A binder for this site has to cover exposed hydrophobic side chains while accommodating the acidic and basic residues that lie among them. The surface is mostly helical and belongs to a Clostridiaceae phage tail assembly chaperone protein (E, or 41 or 14).

Target sequence: MARKISVKPVERIELEFADGTKKDILFSAASVATLDEEFDGALKVVSKIQTQPYETGAKIIYAGMKVCDDSITLDEVKALTVEMPFDIIMELIEEFTNNLSKTMNKKDIGAFKKDFIKEILQNMK

Starting antibody Fv: VH: QVQLKQSGAELVRPGASVKLSCKASGYVFIAYQINWLKKRPGQGLEWIARIRPLRMETYYNENFKDKATLTAEKSSSNVYMQLSSLTSEDSAVYFCARDLALDFIPFGYLIDVWGTGTTVTVSS VL: DIVMTQSQKFMSTSGGDRVSITCKTSQNIDEDLAWFQQKPGQSPKLLIYSFDLRYTGVSDRFTGSGSGTEFIFTISYAQSEDLADYFCHQGLQPYATFGAGTKLELK

Co-folded model of the target and the binder:
């Protein structure tokens, strides 16, 4: 007897730039896997938001765009983010972090919280 | 340097309203929450409310929801708290303070930087 | 709400002694406890976070410890510049809560 699980797809985010360029973003388990595989991990990337907010934003946006376009590179995304208002970059980071939190259990959240606080406070000069 | 500069002391009459300001500098203003706290002499700190300027989301302590109103101005990196219907119980030092919350996890938050404080005196 | 209780409202020092301040919590807050110092007319300053980690630049005379729902803040060699109010803080959702504070005074 097969076990049935209902799957609701994650919504795409479409960015439209002034020159008419359109890029799709999907913040899913695949975007988390991209951060885990290509960087030091999704949680480590997010932990640097205060000390490296622009770099953190570029990596997160890249991970979401790569789900929709496997040919995109980090350098291409960095170039796109130069054109973006920073409050839009932060809204996209919030969308990613909201989806990430749904995959974390309480133990993982607690461990991340301690490491995140330590990293931020010890890196403030 | 991360700084929160608060407006100067207020001497106000019972029944009036006052609007306190908190100017943030040295960090990405819309990325973090600002809290407001009340300190009366001989009493502990009371948490009033917080605001996240990114989307102007506010959260209020139930005891203060009819007393305080938070707003923010992204362009100037200012947070405001209006206190209404002032009584002698509202005489206190009010602090704004940043917490280190991430957008996605309710860290339940570590306050790291405090404003300079604004003394409000409600006189007859 | 998580209640933070500092049963000692005042502590006295004659200088050079060890001072310990206790904070009890109404429920388990894991390791999410901070200690602040506030001198008259000044903003609070963070000393200890995550119950036992010192903030950057804080003297190693200040330590935090604890287990369960009881946390202890210790000044190993009290000095005149340490005369201040000390309070504990937790920031679990939905509200931050604070101890009422312990004032360290000259004996």
């Amino acid at each position: 007897m097969a076990r049935k699980i209902s799957v609701k797809p994650v919504e795409r985010i479409e960015l439209e730039f002034a020159d008419g360029t359109k890029k799709d973003i999907l913040f899913s388990a695949a975007s988390v896997a991209t951060l885990d595989e290509e960087f030091d991990g999704a949680l480590k990337v997010v932990s640097k938001i205060q000390t490296q907010p622009y770099e953190t934003g570029a990596k997160i946006i890249y991970a979401g765009m790569k789900v929709c376009d496997d040919s995109i590179t980090l350098d291409e995304v960095k170039a796109l983010t130069v054109e973006m208002p920073f409050d839009i970059i932060m809204e996209l980071i919030e969308e990613f972090t909201n989806n990430l939190s749904k995959t974390m259990n309480k133990k993982d959240i607690g461990a991340f919280k301690k490491d995140f606080i330590k990293e931020i406070l010890q890196n403030m000069k | 340097q991360v700084q929160l500069k608060q407006s100067g002391a207020e001497l106000v009459r019972p029944g009036a309203s006052v609007k306190l300001s908190c100017k943030a500098s040295g960090y990405v203003f819309i990325a973090y929450q600002i809290n407001w706290l009340k300190k009366r002499p001989g009493q502990g700190l009371e948490w009033i409310a917080r605001i996240r300027p990114l989307r102007m989301e506010t959260y209020y302590n139930e005891n203060f929801k009819d007393k305080a109103t938070l707003t923010a101005e992204k362009s100037s990196s200012n947070v405001y708290m209006q206190l209404s219907s002032l009584t002698s119980e509202d005489s206190a030092v009010y602090f704004c303070a940043r917490d280190l919350a991430l957008d996605f996890i309710p860290f339940g938050y570590l306050i790291d930087v405090w404003g300079t404080g604004t003394t409000v005196t409600v006189s007859s | 709400d998580i209640v933070m209780t500092q049963s000692q409202k005042f502590m006295s020092t004659s200088g050079g002694d060890r001072v310990s301040i206790t904070c009890k919590t109404s429920q388990n807050i894991d390791e999410d406890l901070a200690w602040f110092q506030q001198k008259p007319g000044q903003s609070p300053k963070l000393l200890i976070y995550s119950f036992d980690l010192r903030y950057t630049g804080v003297s190693d005379r200040f330590t935090g410890s604890g287990s369960g729902t009881e946390f202890i803040f210790t000044i190993s060699y009290a000095q005149s510049e340490d005369l201040a109010d000390y309070f504990c803080h937790q920031g679990l959702q939905p509200y931050a809560t604070f101890g009422a504070g312990t004032k360290l005074e000259l004996k």

Binder residues are labelled heavy or light and numbered sequentially along each chain; residues without a chain label are the target's. All structures and outcomes here are computed, and none has been confirmed by experiment. Each variant is built on the running best and compared with it, beginning with the starting design.

## Variant 1: heavy 55 and 104

Heavy R55→K with heavy F104→L leaves the ranking about the same. In CDR-H2, the lysine gives up salt bridges to E94 and E95, but heavy R52 picks up E94, perhaps compensating. In CDR-H3, the leucine trades packing against T97, S101 and F112 for contact with E94 and a backbone hydrogen bond to T97.

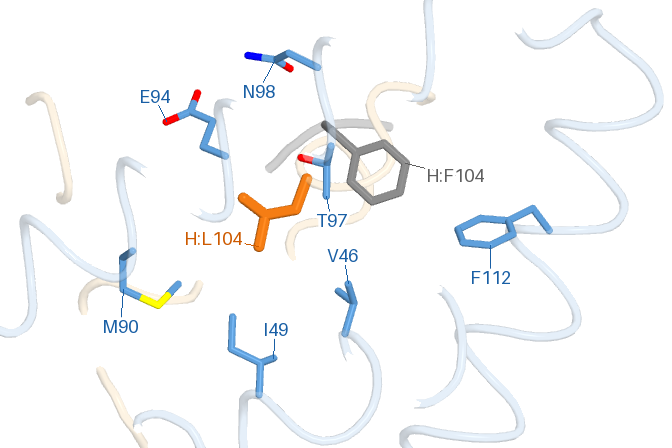
Heavy F104→L is shown with target E94, T97 and F112, the old side chain in gray, the new one in orange and target residues in blue. Only one of the repeated predictions is pictured each time, with dashes for its possible hydrogen bonds; some don't hold up in repeat predictions, and the text doesn't count them.

## Variant 2: heavy 105 and 112, light 55

With heavy I105→V, heavy D112→F and light Y55→T, predicted affinity holds steady. The valine loses M104 and target F112, and the threonine only grazes L121. The new phenylalanine covers L121 and M124, so hydrophobic gains and losses may cancel.

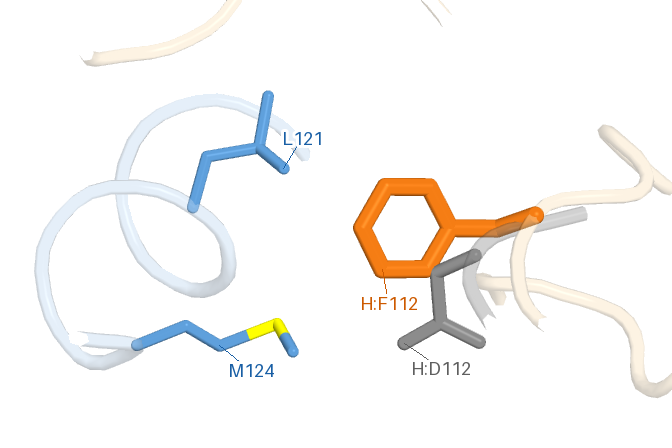
Heavy D112→F appears beside target L121 and M124.

## Variant 3: heavy 103 and 107

Heavy D103→S and heavy F107→L come out level with the start. Serine replaces a like-charge approach to E94 with a hydrogen bond to N98. Leucine keeps F112 and K113 but loses F116, possibly offsetting that relief.

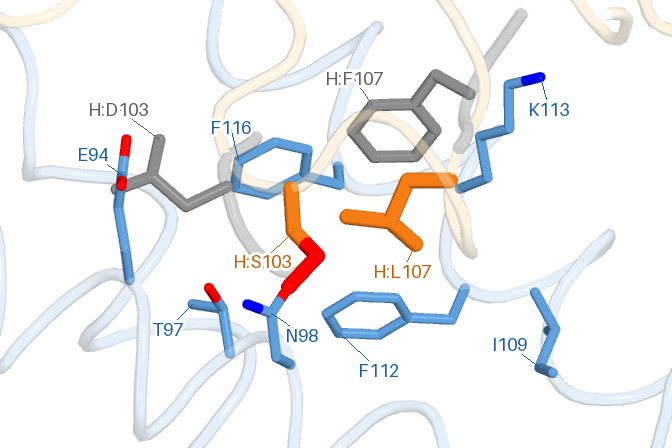
Heavy D103→S and F107→L are shown with target E94, N98, F112 and F116.

## Variant 4: heavy 55 and 104

Pairing heavy R55→H with heavy F104→N makes no clear difference to the ranking. Histidine exchanges the salt bridges for a hydrogen bond to E91, while heavy R52 again takes up E94. Asparagine hydrogen-bonds to T97, N98 and the E94 backbone, which may substitute for the ring's packing.

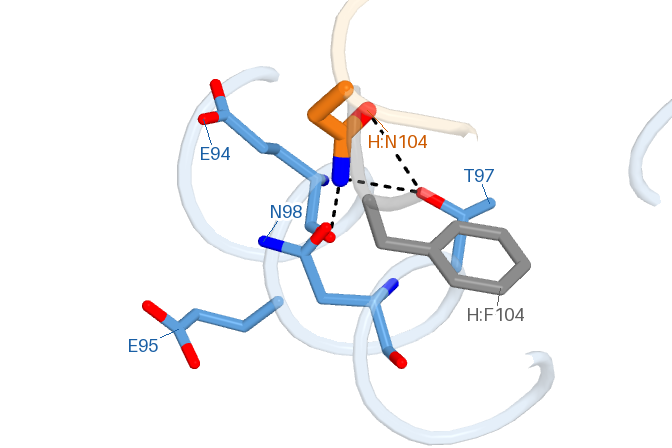
Heavy F104→N is shown near target E94, T97 and N98, with the old binder overlaid on the new pose.

## Variant 5: heavy 100, light 49

Heavy L100→V with light Y49→F ranks about the same, so the start remains the running best. Both mutations are conservative: valine still meets I120, and phenylalanine keeps I117 and L121 while adding Q122.

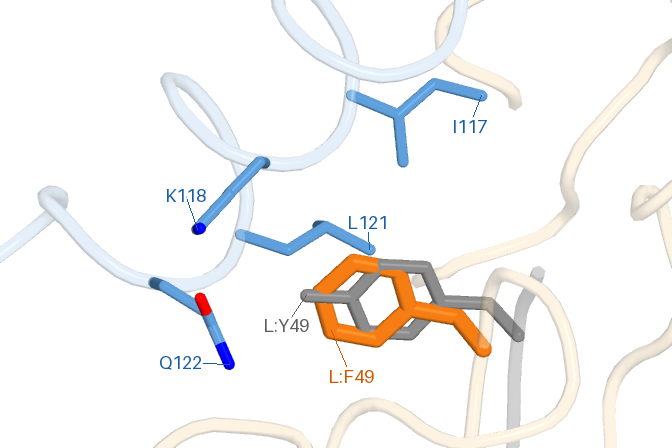
Light Y49→F appears with target I117, L121 and Q122.

## Variant 6: heavy 54, 55 and 98

The combination of heavy L54→R, R55→K and R98→H ranks higher and becomes the running best. Leucine lay against M90 and E91; arginine keeps M90 and forms salt bridges to D87 and E94. Its aliphatic stem and charged tip plausibly suit a methionine flanked by acids.

The pose also shifts. Heavy K55 and R52 pair with E94, heavy F104 reaches M90 and I93, and the histidine has no stable partner. No single mutation can be given the credit.

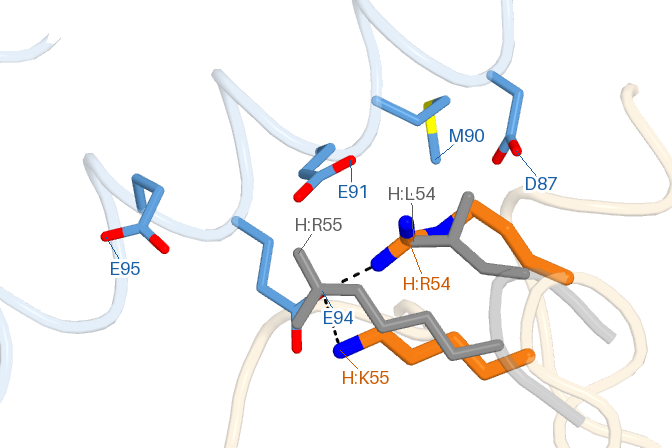
Heavy L54→R and R55→K are shown with target D87, M90 and E94.

## Variant 7: heavy 54 and 106

Heavy R54→H with heavy P106→Y is predicted to weaken binding greatly. Histidine hydrogen-bonds to the target backbone but, being mostly neutral, loses the salt bridges to D87 and E94, a likely cost. The tyrosine finds no lasting contact, and replacing proline may also disturb CDR-H3.

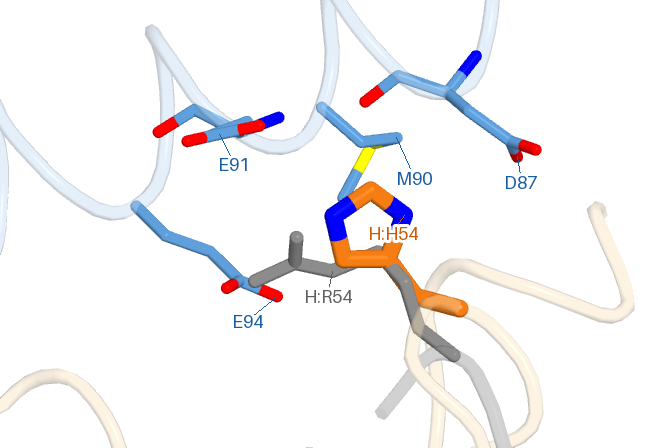
Heavy R54→H appears among target D87, M90, E91 and E94.

## Variant 8: heavy 31 and 105

With heavy A31→V and heavy I105→S, predicted affinity increases, and both are carried forward. In CDR-H1, valine adds F86 to alanine's contact with M90, and heavy V28 gains a backbone hydrogen bond to Q50. Serine gives up F116, so fuller packing by CDR-H1 is a plausible, though unisolated, explanation.

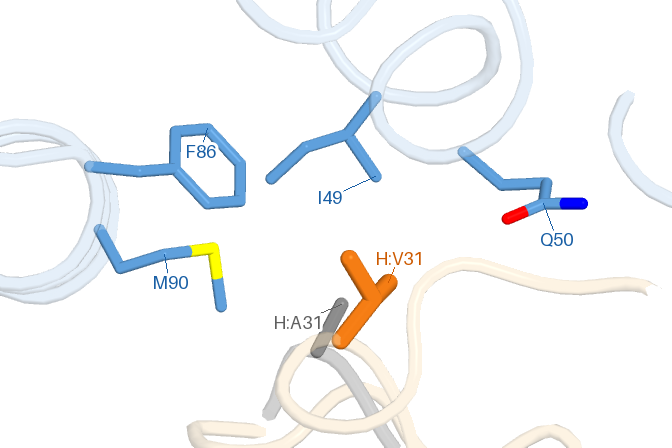
Heavy A31→V is shown with target I49, Q50, F86 and M90.

## Variant 9: heavy 104 and 109

Heavy F104→L and heavy Y109→Q come out behind in the prediction. The phenylalanine spans I49, M90, I93, E94 and T97, whereas leucine reaches only I93 and E94. Glutamine preserves the backbone hydrogen bond to K113. Leucine is tolerated in variant 1, which suggests that the ring matters more in the shifted pose.

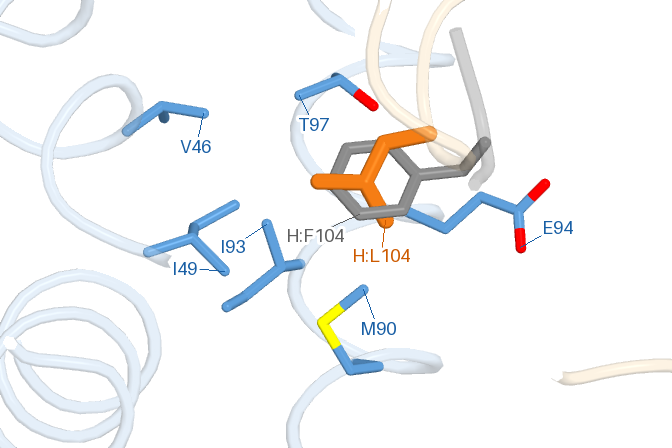
Heavy F104→L appears with target I49, M90, I93, E94 and T97.

## Variant 10: heavy 106, light 32

Heavy P106→T with light D32→I ranks far lower. Threonine only brushes S101, where proline packed, and isoleucine cannot keep aspartate's salt bridge to K113. Heavy R54 also loses its bridge to D87, and heavy Y109 its bond to K113. Lost charge pairing, altered loop shape or both could be responsible.

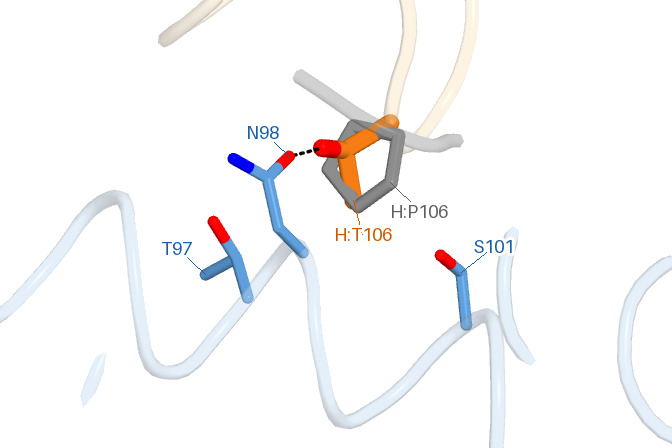
Heavy P106→T is shown near target T97, N98 and S101.

## Variant 11: heavy 28, light 50

After heavy V28→K and light S50→L, predicted affinity is essentially unchanged, and neither is kept. Lysine adds packing against Q50, P53 and F86, leucine adds I117, and K114 gains light E31 while losing light L53. The contacts do not explain why the extra packing brings no benefit.

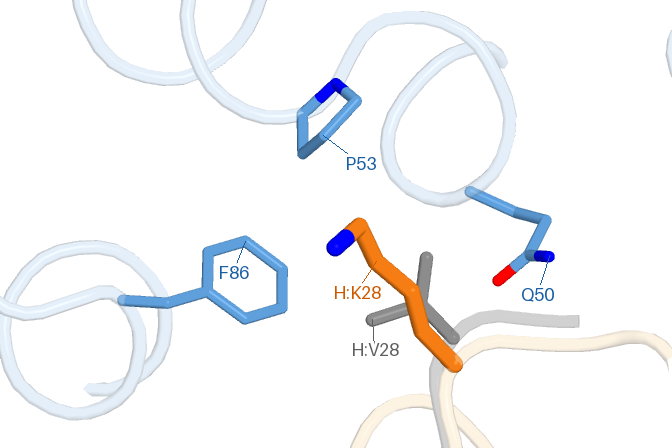
Heavy V28→K appears beside target Q50, P53 and F86.

## Variant 12: heavy 54 and 107

With heavy R54→L and heavy F107→L, predicted affinity decreases sharply. Heavy L54 still touches D87 and E94 but cannot pair with their charges. Heavy L107 loses S101 and M104, and heavy F104 comes away from I49, M90 and I93. Variant 3 tolerates heavy L107, pointing toward the missing arginine, although that comparison involves the earlier pose.

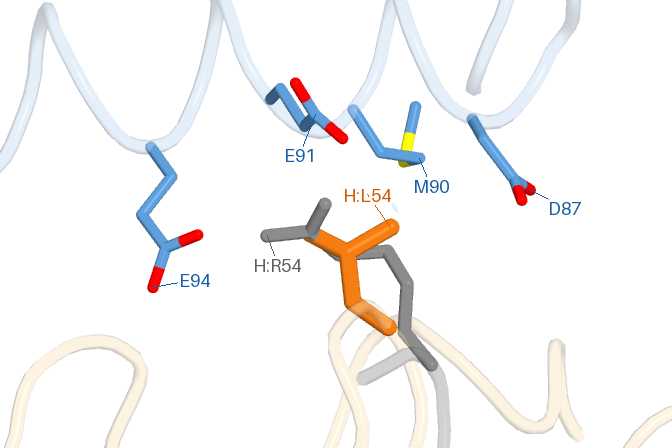
Heavy R54→L is shown with target D87, M90, E91 and E94.

## Variant 13: heavy 27 and 32

Heavy Y27→M and heavy Y32→F come out far behind in the prediction. Methionine settles against Q50, but phenylalanine, lacking the hydroxyl, loses tyrosine's contact there. The backbone hydrogen bond from heavy V28 to Q50 also disappears, suggesting that CDR-H1 sits less well.

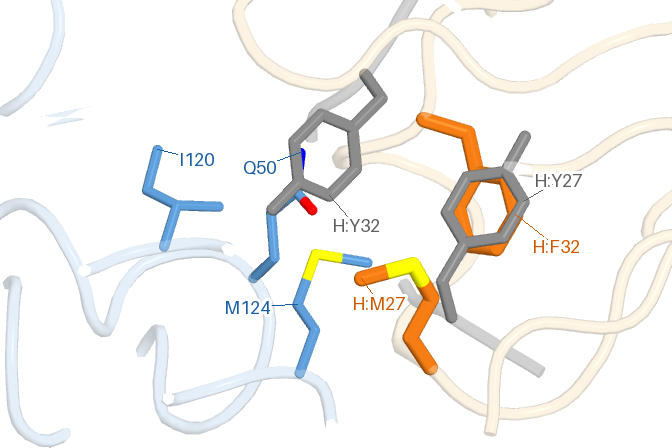
Heavy Y27→M and Y32→F appear with target Q50, I120 and M124.

## Variant 14: heavy 28 and 32

Heavy V28→I with heavy Y32→N is predicted to strengthen binding and becomes the running best. Isoleucine keeps the backbone hydrogen bond and adds packing against Q50 and P53. Asparagine hydrogen-bonds to Q50, which heavy Y27 and V31 now touch too. Alongside variant 13, this suggests that the glutamine's amide favors a polar partner at heavy 32, though neither variant isolates that position.

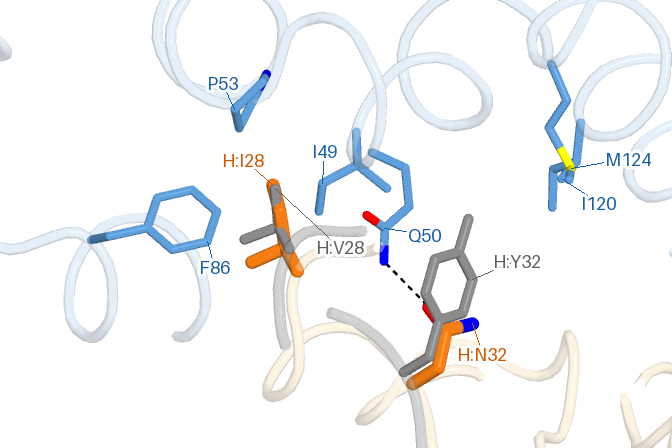
Heavy V28→I and Y32→N are shown with target Q50 and P53.

## Variant 15: heavy 30 and 107

Combining heavy I30→Y with heavy F107→N gives a design that ranks much lower. Tyrosine retains F86, but asparagine abandons the ring's contacts with S101, M104, I109 and F112. A small amide probably suits this largely hydrophobic patch poorly. Losses elsewhere, including the bridge from heavy R52 to E94, may contribute.

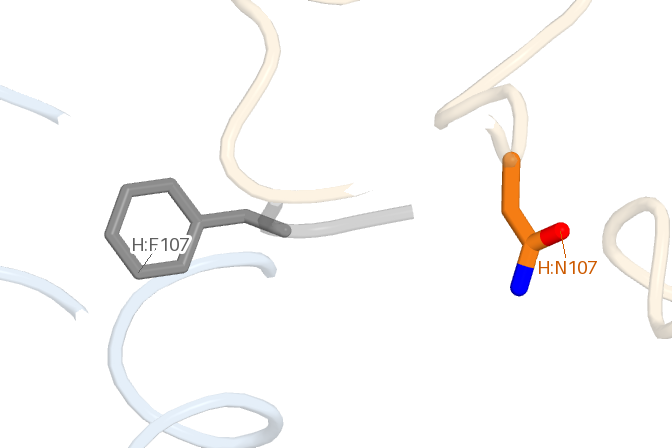
Heavy F107→N is shown with the old binder overlaid on the new pose and no target residue near enough to draw.

## Variant 16: heavy 28 and 54

Heavy I28→L and heavy R54→F together decrease predicted affinity. Leucine reproduces isoleucine's contacts. Phenylalanine rests against D87, M90 and E91 without forming salt bridges, so lost charge pairing is the likelier cause.

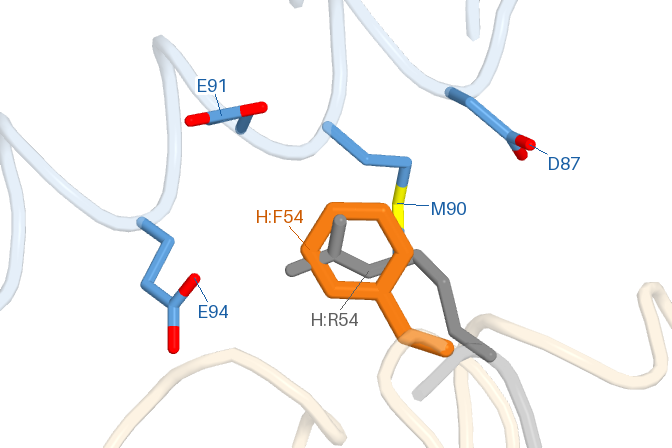
Heavy R54→F appears among target D87, M90, E91 and E94.

## Variant 17: heavy 27 and 54, light 53

Heavy Y27→K, heavy R54→Y and light L53→K are predicted to weaken binding substantially. The new tyrosine offers a hydrogen bond to E94 in place of the salt bridges. Heavy K27 and I28 both lose Q50. Light K53 leaves K114 and K118, where leucine packed, perhaps through charge repulsion. Any of these losses could contribute.

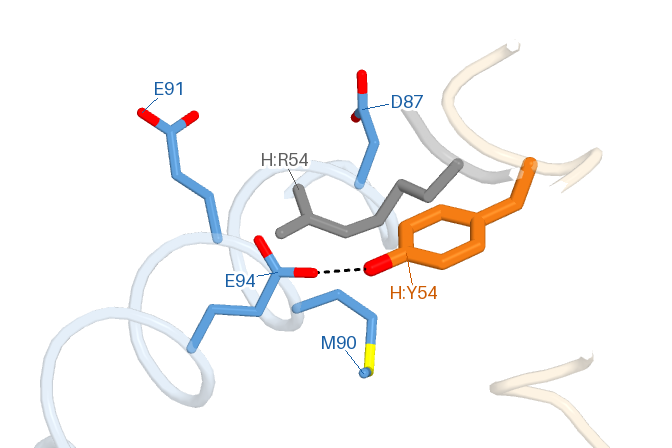
Heavy R54→Y is shown with target D87, M90, E91 and E94.

## What this target wants

The best design overall is variant 14, which ranks far higher than the start and has a confidently predicted interface. It carries heavy V28→I, A31→V, Y32→N, L54→R, R55→K, R98→H and I105→S.

Final sequence: VH: QVQLKQSGAELVRPGASVKLSCKASGYIFIVNQINWLKKRPGQGLEWIARIRPRKMETYYNENFKDKATLTAEKSSSNVYMQLSSLTSEDSAVYFCAHDLALDFSPFGYLIDVWGTGTTVTVSS VL: DIVMTQSQKFMSTSGGDRVSITCKTSQNIDEDLAWFQQKPGQSPKLLIYSFDLRYTGVSDRFTGSGSGTEFIFTISYAQSEDLADYFCHQGLQPYATFGAGTKLELK

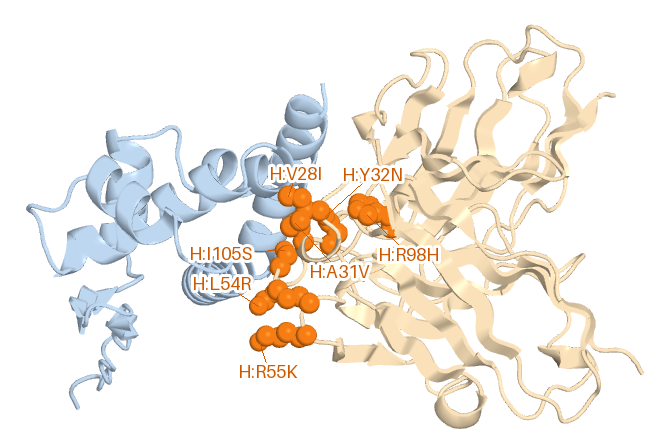
The final complex shows the target in pale blue and the binder in pale orange, with side chains that differ from the start as orange spheres.

The predictions favor positive charge facing D87 and E94, especially arginine at heavy 54, supported by heavy R52 and K55. In the final pose they favor phenylalanine at heavy 104, against I49, M90 and I93, and at heavy 107, against M104, I109 and F112. CDR-H1 fares best with branched hydrophobic residues at heavy 28 and 31 and a hydrogen-bonding partner for Q50 at heavy 32. On the basic side of the site, light D32 and D52 pair with K113 and K114, while light Y49 covers I117 and L121.

Because the mutations come in groups, what to avoid is also an inference. The predictions argue against an uncharged residue at heavy 54, a small polar one at heavy 107 and a nonpolar one at heavy 32. They also caution against replacing heavy P106 or light D32, and against placing a lysine at light 53, beside the target's own lysines.